# Shaping a minibinder against PhoU

Our target is PhoU, an accessory protein of the phosphate-specific transport system, from the Bacteroidota/Chlorobiota group.

The target sequence, possibly one domain of the protein: MDKRHFDVELDQLRHKLVMMATKVEILINYSIEAIRKRDAAVVGTATAMDKEIDQMEIDIEEAAISLIARHQPAAGDLRFLVGAIKINNDLERIGDHGVNIAQSAALLAGRPAVKVLADIPWMAGLAVSMLKDSLDSFISANPEKAREVCTRDDQVDDLKDQILSIVLTFMMENPGFISEGMTLILVARNLERIADLATDISEEAIYIHQGKVIKHGAEQQSEEGEATR

The site lies on helices. It offers a hydrophobic patch that includes Leu164, Leu168, Ile178, Met182, Ile185 and Leu186, along with charged residues such as Lys160, Asp161, Arg189 and Arg193.

We start from this 91-residue minibinder: MSLITLFFYVLLQLFDDDGDDITLADFEKEIDSGDYKDYYRSLLNSSDGSDFDISDEVIDAAFSSSSSSSEVIEKVLQFFINLLLRFIRRR

Predicted structure:
Amino acid sequence: MDKRHFDVELDQLRHKLVMMATKVEILINYSIEAIRKRDAAVVGTATAMDKEIDQMEIDIEEAAISLIARHQPAAGDLRFLVGAIKINNDLERIGDHGVNIAQSAALLAGRPAVKVLADIPWMAGLAVSMLKDSLDSFISANPEKAREVCTRDDQVDDLKDQILSIVLTFMMENPGFISEGMTLILVARNLERIADLATDISEEAIYIHQGKVIKHGAEQQSEEGEATR
Amino acid sequence: MSLITLFFYVLLQLFDDDGDDITLADFEKEIDSGDYKDYYRSLLNSSDGSDFDISDEVIDAAFSSSSSSSEVIEKVLQFFINLLLRFIRRR
Repeated sequence: MDKRHFDVELDQLRHKLVMMATKVEILINYSIEAIRKRDAAVVGTATAMDKEIDQMEIDIEEAAISLIARHQPAAGDLRFLVGAIKINNDLERIGDHGVNIAQSAALLAGRPAVKVLADIPWMAGLAVSMLKDSLDSFISANPEKAREVCTRDDQVDDLKDQILSIVLTFMMENPGFISEGMTLILVARNLERIADLATDISEEAIYIHQGKVIKHGAEQQSEEGEATR
Repeated sequence: MSLITLFFYVLLQLFDDDGDDITLADFEKEIDSGDYKDYYRSLLNSSDGSDFDISDEVIDAAFSSSSSSSEVIEKVLQFFINLLLRFIRRR
């Protein structure tokens, strides 16, 4: 069991996770651009990207399980590999939401445009930034970045509520906007789910680092902090 | 795909955590081949004794609205929009 070869393979797994997250980010951005342009042609590209993401998820899961089985890694590396498997699933689910957004763009493509009054691009930028930072927090062992990502979830929830309220009010006053409004509600729901999954990734990053700190400090108890927040 | 079908899919996505498991395309196939009336009646009714009960005639009008817009269809859509606004304001 060469430690050097394990560390190389572990770094390769990190790289695969970063590549998968980058593909997912690109998919989300393509899907949101399709909303703005009302461009149904992006659906084919989004579907192809999702097939690539699905294959990346399979490859990453197999690689992580193989590393655990062949090397029987110590507790810190084991926590990372188990966390990588969980985050891998979260990334694939985020990709699915990206495809859902692309399909929403197709629903808009055949309709007369009414100016979008909602802050969909802003919500999308926030969700994508949370995805980027959540994965970086996991890869770079940065629990403070992970905690900061979790605090942004409130901002996404507030944006969702604002978008839904504005869209529903406009639908009530403008029956011709109802179909577009419903489609925008679906987009906001998918963006909320993406942000929720980014929060889950950040929580996994925190969990792994707390495990390292607890293990390193052996007899330290962290439960005292719960009472004095 | 009808506007009413899209509206029910939005309700499913907002009210039901299992809604993530079904795409709009699959939902459209299932709503045509199944009896979703009882499902949506149950979904919109509160077990806490709320007055959100919907008459069978309103549900039947919503599911038969593949035709062009009518006064009944507009009233059903206004009712569902008002329900969504109440739901959002409570959470």

It meets the target mainly through helices 1 and 5. Every structure and outcome here is predicted, and none rests on measured binding. Mutations are always in the binder, and each candidate is built from, and compared with, the best design up to that point, which I call the parent sequence.

## Helices 1 and 5 at the hydrophobic patch

We begin with p.Leu6Val, p.Tyr9Leu and p.Leu77His, and get a poorer predicted binder. In the parent, Leu6 rests on target Ser179 and Met182, Tyr9 covers target Leu186, and Leu77 grazes target Ile178. Smaller or more polar side chains may cover this surface less well, but the candidate has no reliable placement in which to check that.

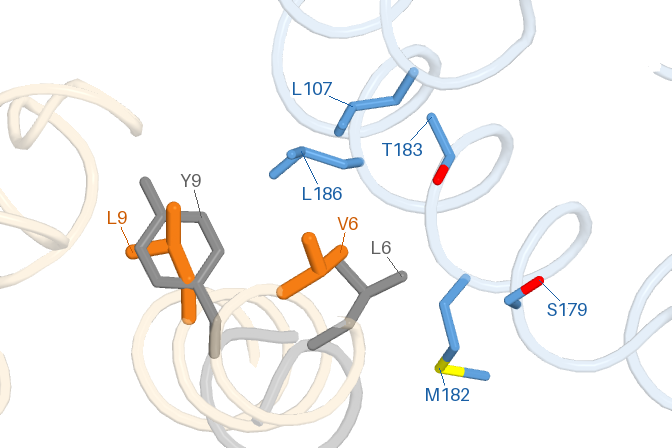
The sites of p.Leu6Val and p.Tyr9Leu with target Leu107, Ser179, Met182, Thr183 and Leu186; in close-ups, old side chains are gray, new ones orange and target residues blue. The close-ups each come from a single predicted structure, whose polar contacts are dashed; the text goes by what most predictions agree on, which may be fewer bonds.

Next, p.Gln78Ser with p.Leu83Val leaves predicted binding essentially unchanged. Neither helix 5 position holds a lasting contact with PhoU, before or after, which probably explains the indifference. We keep the parent sequence.

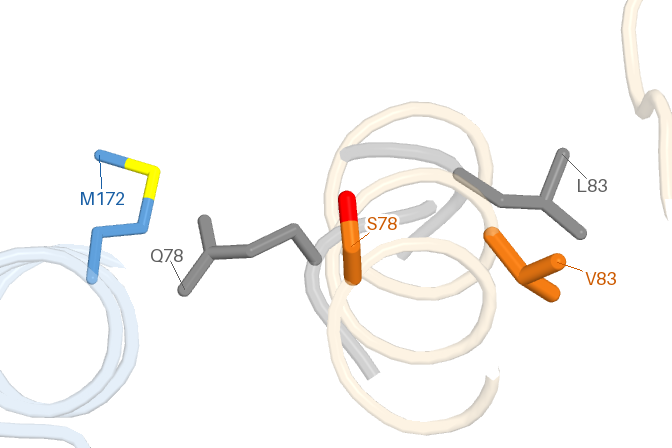
The mutations p.Gln78Ser and p.Leu83Val, with target Met172.

Combining p.Val10Tyr and p.Ile88Leu brings a predicted loss. The binder's Val10 sits among target Met182, Ile185 and Leu186, while its Ile88 meets target Leu164. A tyrosine could crowd the space that valine fills. Still, the new complex is too uncertain to read, and the change at 88 may also contribute.

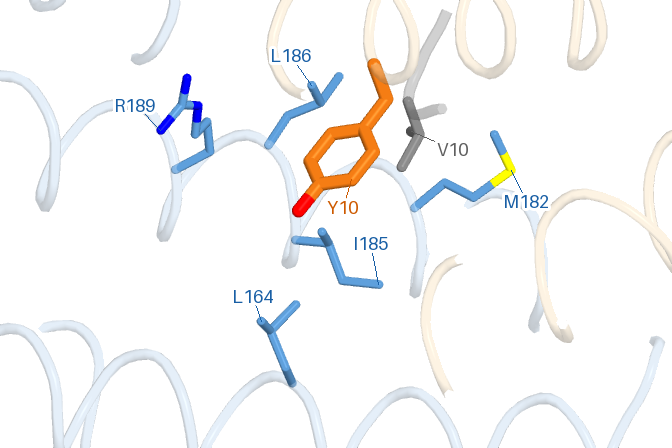
The mutation p.Val10Tyr, with target Leu164, Met182, Ile185, Leu186 and Arg189.

With p.Gln13Ser, p.Glu74Gln and p.Leu85Lys, the prediction is about level. Ser13 gives up glutamine's contact with target Leu186 but keeps the backbone hydrogen bond to target Arg189. Gln74 loses a faint touch on target Pro175, and Lys85 only brushes target Leu168 and Met172, where leucine sat firmly. New contacts elsewhere, including binder Phe80 against target Met182, may compensate. The parent stays.

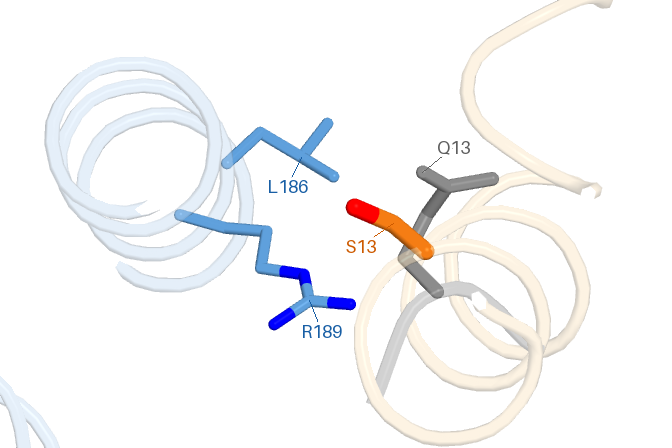
The mutation p.Gln13Ser beside target Leu186 and Arg189.

The candidate carrying p.Leu3Asn, p.Tyr9Ala and p.Gln13Ile is a poorer predicted binder. All three mutations fall at helix 1 contacts: Leu3 lies against target Ile178 and Ser179, and Tyr9 and Gln13 share target Leu186. Asparagine and alanine offer less hydrophobic surface, a plausible cost, although no dependable bound structure emerges to confirm it.

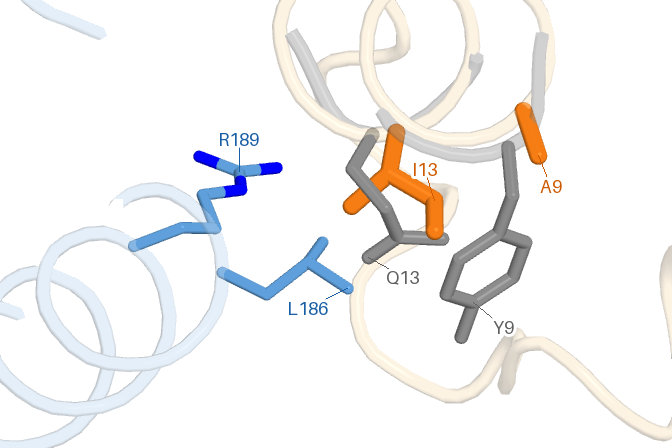
The mutations p.Gln13Ile and p.Tyr9Ala, with target Leu186 and Arg189.

Now take p.Tyr39Arg and p.Phe87Tyr, which give a predicted gain. Position 39, on helix 3, stays out of the interface. Phe87 had no persistent partner, whereas Tyr87 lies against target Leu164 and hydrogen-bonds to target Lys160. A ring tipped with a hydroxyl suits such a boundary between greasy and charged surface. Nearby, binder Phe80 picks up target Met171 and Met182 as Ile81 loses contacts. Tyr87 is the likelier contributor, but it is not tested alone, and both mutations enter the parent sequence.

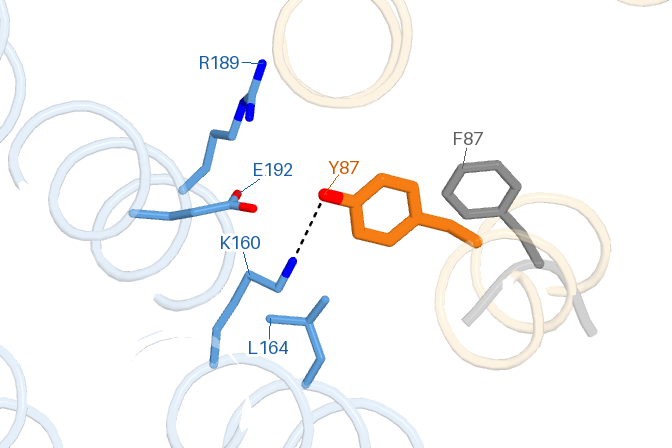
The mutation p.Phe87Tyr, with target Lys160, Leu164, Arg189 and Glu192.

Adding p.Leu6Tyr, p.Phe7Ser and p.Leu24Glu produces a better predicted binder. Where Leu6 reached target Ser179 and Met182, Tyr6 spans Leu107, Met182, Thr183 and Leu186, and hydrogen-bonds to Thr183. Ser7 still touches target Met182 despite its small size. On helix 2, Glu24 gives up leucine's contact with target Leu107 and just skims Leu186. Binder Asp20 also gains a salt bridge to target Arg93. The tyrosine's wider reach is an attractive explanation, but the credit belongs to the set, and all three go forward.

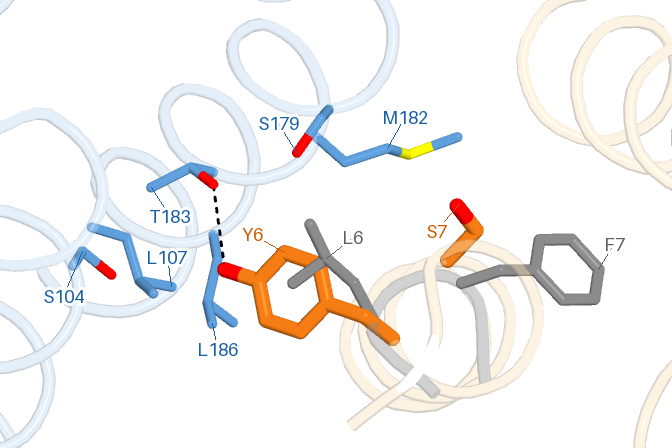
The mutations p.Leu6Tyr and p.Phe7Ser, with target Ser104, Leu107, Ser179, Met182, Thr183 and Leu186.

## The charged rim and its neighbours

The pair p.Asp18Glu and p.Arg90Phe causes a large predicted loss. In the parent, loop residue Asp18 has a backbone hydrogen bond with target Arg193. Arg90, at the end of helix 5, forms a salt bridge with target Asp161, though it also sits near the positive Lys160. Neither replacement keeps hold of the target, and binder Arg91 loses Asp161 too. Phenylalanine cannot pair with a carboxylate, which may account for part of the damage.

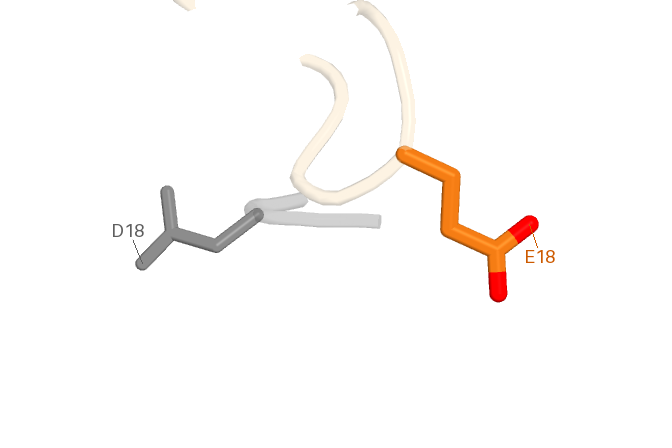
The mutation p.Asp18Glu, with the old binder laid onto the new pose and no target residue near enough to draw.

At the same positions, p.Asp18Thr and p.Arg90Tyr make a poorer predicted binder. Again the links to target Arg193 and Asp161 disappear, including that of binder Arg91, and binder Tyr6 slips off target Leu186. These polar contacts seem to matter, but because 18 and 90 change together both times, we cannot divide the cost between them.

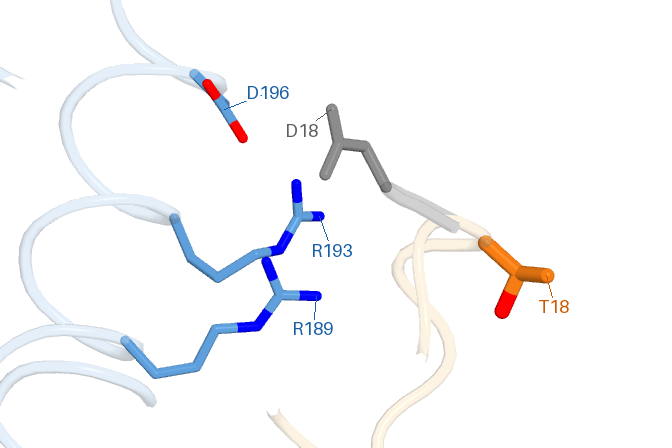
The mutation p.Asp18Thr, with target Arg189, Arg193 and Asp196.

Predicted binding falls sharply with p.Asp18Glu, p.Leu84Glu and p.Leu85Phe. The parent's Leu84 contacts target Leu168 and Ile185, and its Leu85 also leans on Leu168. Putting a carboxylate against that hydrophobic surface should be costly. However, the candidate cannot be placed with confidence, and it shares Glu18 with an earlier large predicted loss, so Glu84 is only one suspect.

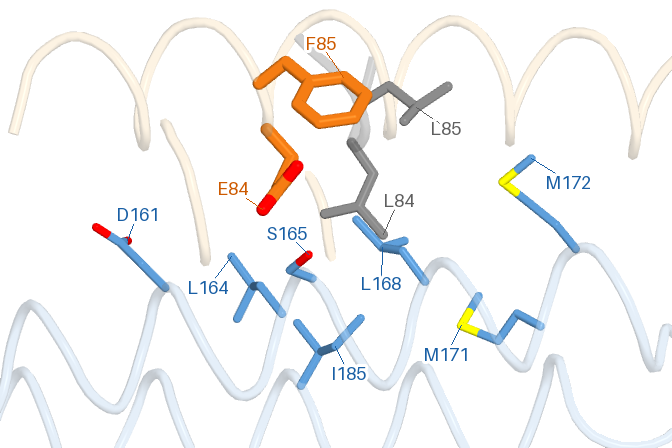
The mutations p.Leu84Glu and p.Leu85Phe, with target Asp161, Leu164, Ser165, Leu168, Met171, Met172 and Ile185.

## In and around the hydrophobic core

From p.Phe8Leu and p.Phe79Ile we get a predicted gain. Neither position engages PhoU, with the old side chain or the new. Elsewhere, binder Leu3 gains target Met182 and binder Phe80 recovers Met171 and Met182, while other contacts lapse, among them the bridge from binder Asp20 to target Arg93. The helices may settle differently, but the contacts offer no clear explanation. Both mutations join the parent sequence.

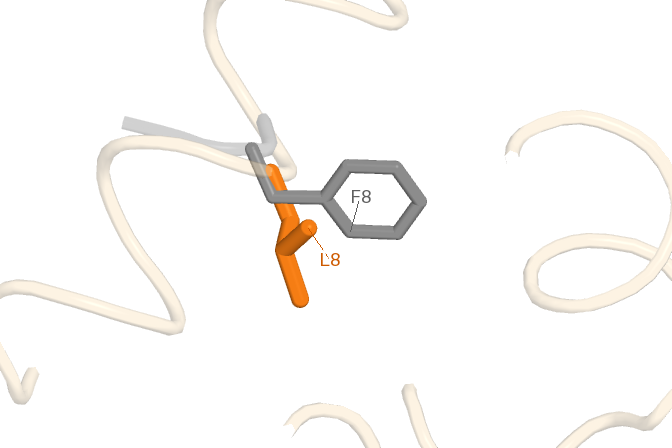
The mutation p.Phe8Leu, with no target residue near enough to draw.

A candidate with p.Glu24Asp, p.Leu84Phe and p.Tyr87Phe is a much poorer predicted binder. Glu24 only skims target Leu186 in the parent, so the other two draw more suspicion. Phe87 lacks the hydroxyl that can bond to target Lys160, and Phe84 may be too bulky beside target Leu168 and Ile185. Without a trustworthy model of this complex, both ideas remain inferences.

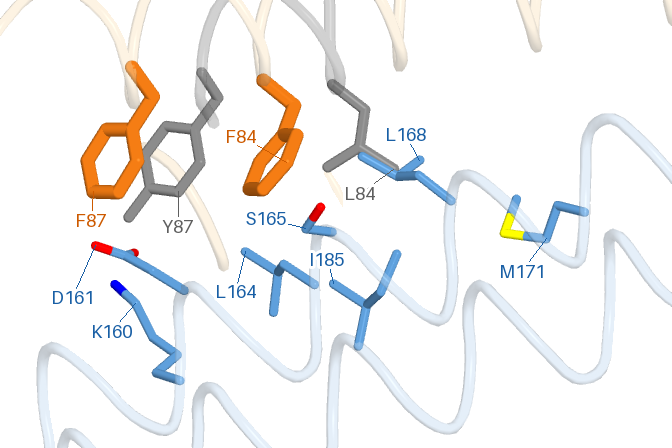
The mutations p.Leu84Phe and p.Tyr87Phe, with target Lys160, Asp161, Leu164, Ser165, Leu168, Met171 and Ile185.

With p.Phe80His and p.Leu84Val, we have a better predicted binder. His80 loses phenylalanine's contact with target Met171 and only grazes Met182. Yet Val84, though smaller than leucine, keeps target Leu168 and Ile185 and adds Met182. On helix 1, Leu3 trades target Met182 for Ile178, Tyr6 regains target Leu107, and Leu14 regains target Leu164. Less bulk may let both helices seat better, which would fit the predicted losses with glutamate and phenylalanine at 84 if that spot is tight and hydrophobic. We carry the pair forward.

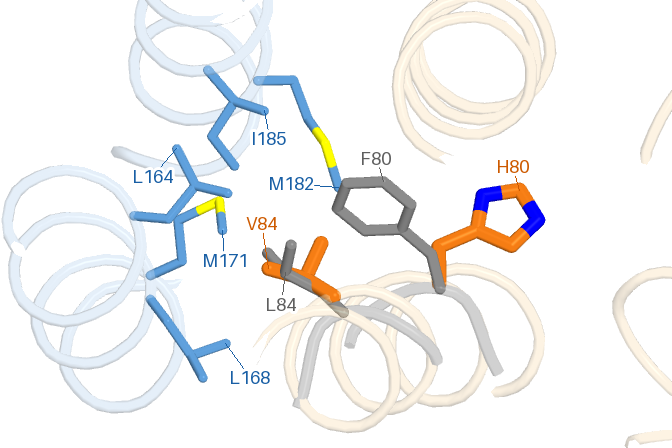
The mutations p.Leu84Val and p.Phe80His, with target Leu164, Leu168, Met171, Met182 and Ile185.

Introducing p.Leu77Tyr and p.Leu85Met leads to a predicted loss. Locally little looks amiss: Tyr77 keeps target Ile178, and Met85 adds target Met172 to Leu168. But binder Leu3 loses Ile178, and binder Tyr6 loses its hydrogen bond to target Thr183. Perhaps the larger ring at 77 disturbs helix 1. Notice that an added contact does not guarantee a predicted gain.

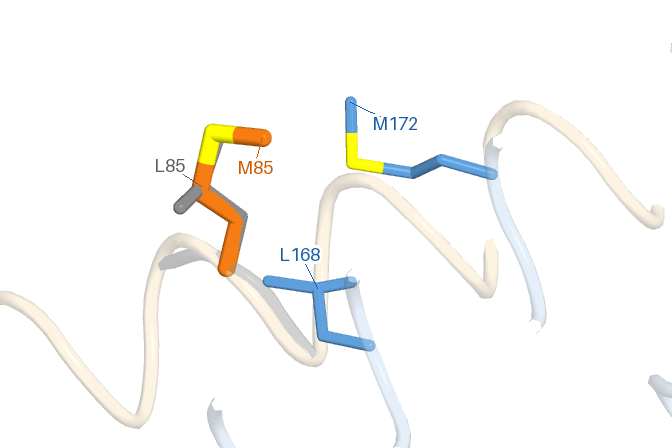
The mutation p.Leu85Met beside target Leu168 and Met172.

## The edge of the interface and beyond

The mutations p.Ile22Leu and p.Leu85Arg make no real difference to predicted binding. Loop position 22 has no regular target partner either way. Arg85 retains target Leu168, presumably using the hydrocarbon part of its side chain, while binder Arg90 loses both its bridge to target Asp161 and its unfavorable proximity to Lys160. The parent is retained.

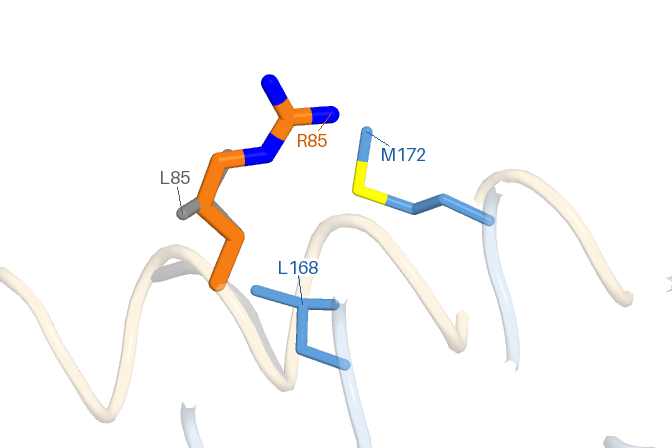
The mutation p.Leu85Arg, with target Leu168 and Met172.

Pairing p.Asp35Glu with p.Leu85Arg also yields a predicted tie. Position 35, on helix 3, remains clear of PhoU, and Arg85 now touches target Met172 as well as Leu168. Together with the earlier lysine, this suggests that position 85 is exposed enough to accept a long, positively charged side chain. Neither mutation is adopted.

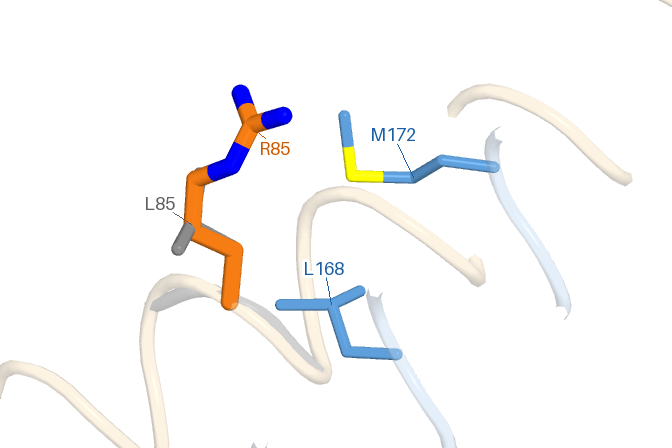
Target Leu168 and Met172 shown with p.Leu85Arg.

For p.Ile22Leu with p.Arg41Leu, predicted binding holds steady. Neither the loop position nor the helix 3 position makes a sustained contact with the target in either form, so there is probably little at the interface to change. The parent sequence stands.

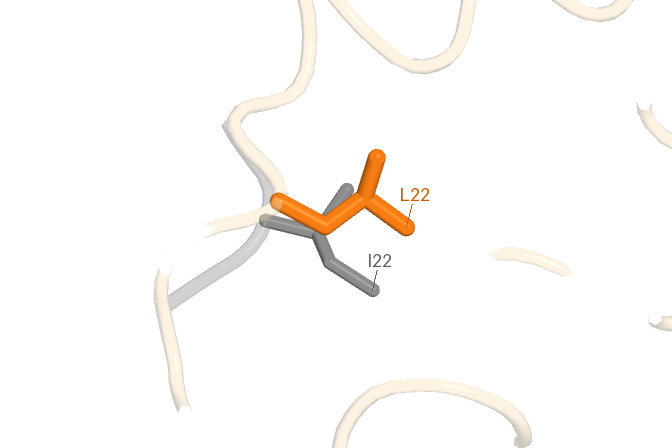
The mutation p.Ile22Leu, with no target residue within drawing range.

## What PhoU asks of a binder

The best design overall is the candidate that introduced p.Phe80His and p.Leu84Val. It also carries p.Leu6Tyr, p.Phe7Ser, p.Phe8Leu, p.Leu24Glu, p.Tyr39Arg, p.Phe79Ile and p.Phe87Tyr. It is a far better predicted binder than the starting design, with a confidently modelled interface.

Its sequence: MSLITYSLYVLLQLFDDDGDDITEADFEKEIDSGDYKDRYRSLLNSSDGSDFDISDEVIDAAFSSSSSSSEVIEKVLQIHINLVLRYIRRR

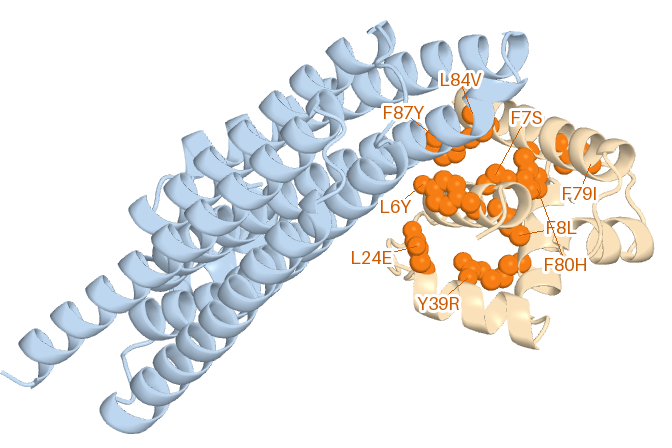
The whole final complex, with the target in pale blue, the binder in pale orange and side chains that differ from the start as orange spheres.

The predictions favor two helices laying well-fitted hydrophobic side chains across the patch. On binder helix 1, Leu3 meets target Ile178, Tyr9 covers target Leu186, and Val10 and Leu14 reach target Ile185. On helix 5, Leu77 and Ile81 meet target Ile178, Ile88 lies along target Leu164 and Leu168, and a compact Val84 sits against target Leu168, Met182 and Ile185.

Where the patch meets polar surface, they favor tyrosines that both cover and hydrogen-bond: binder Tyr6 with target Thr183, and binder Tyr87 with target Lys160. At the rim they favor complementary charge, with binder Arg90 and Arg91 facing target Asp161, Arg91 also reaching Asp158, and binder Asp21 pairing with target Arg93. Binder position 85 accepts leucine or arginine about equally.

Since mutations always come in groups, the warnings are provisional. The predictions argue against large rings at binder positions 10, 77 and 84, a negative charge at 84, stripping hydrophobic surface from 3 and 9, removing the hydroxyl at 87, and replacing Asp18 and Arg90 together.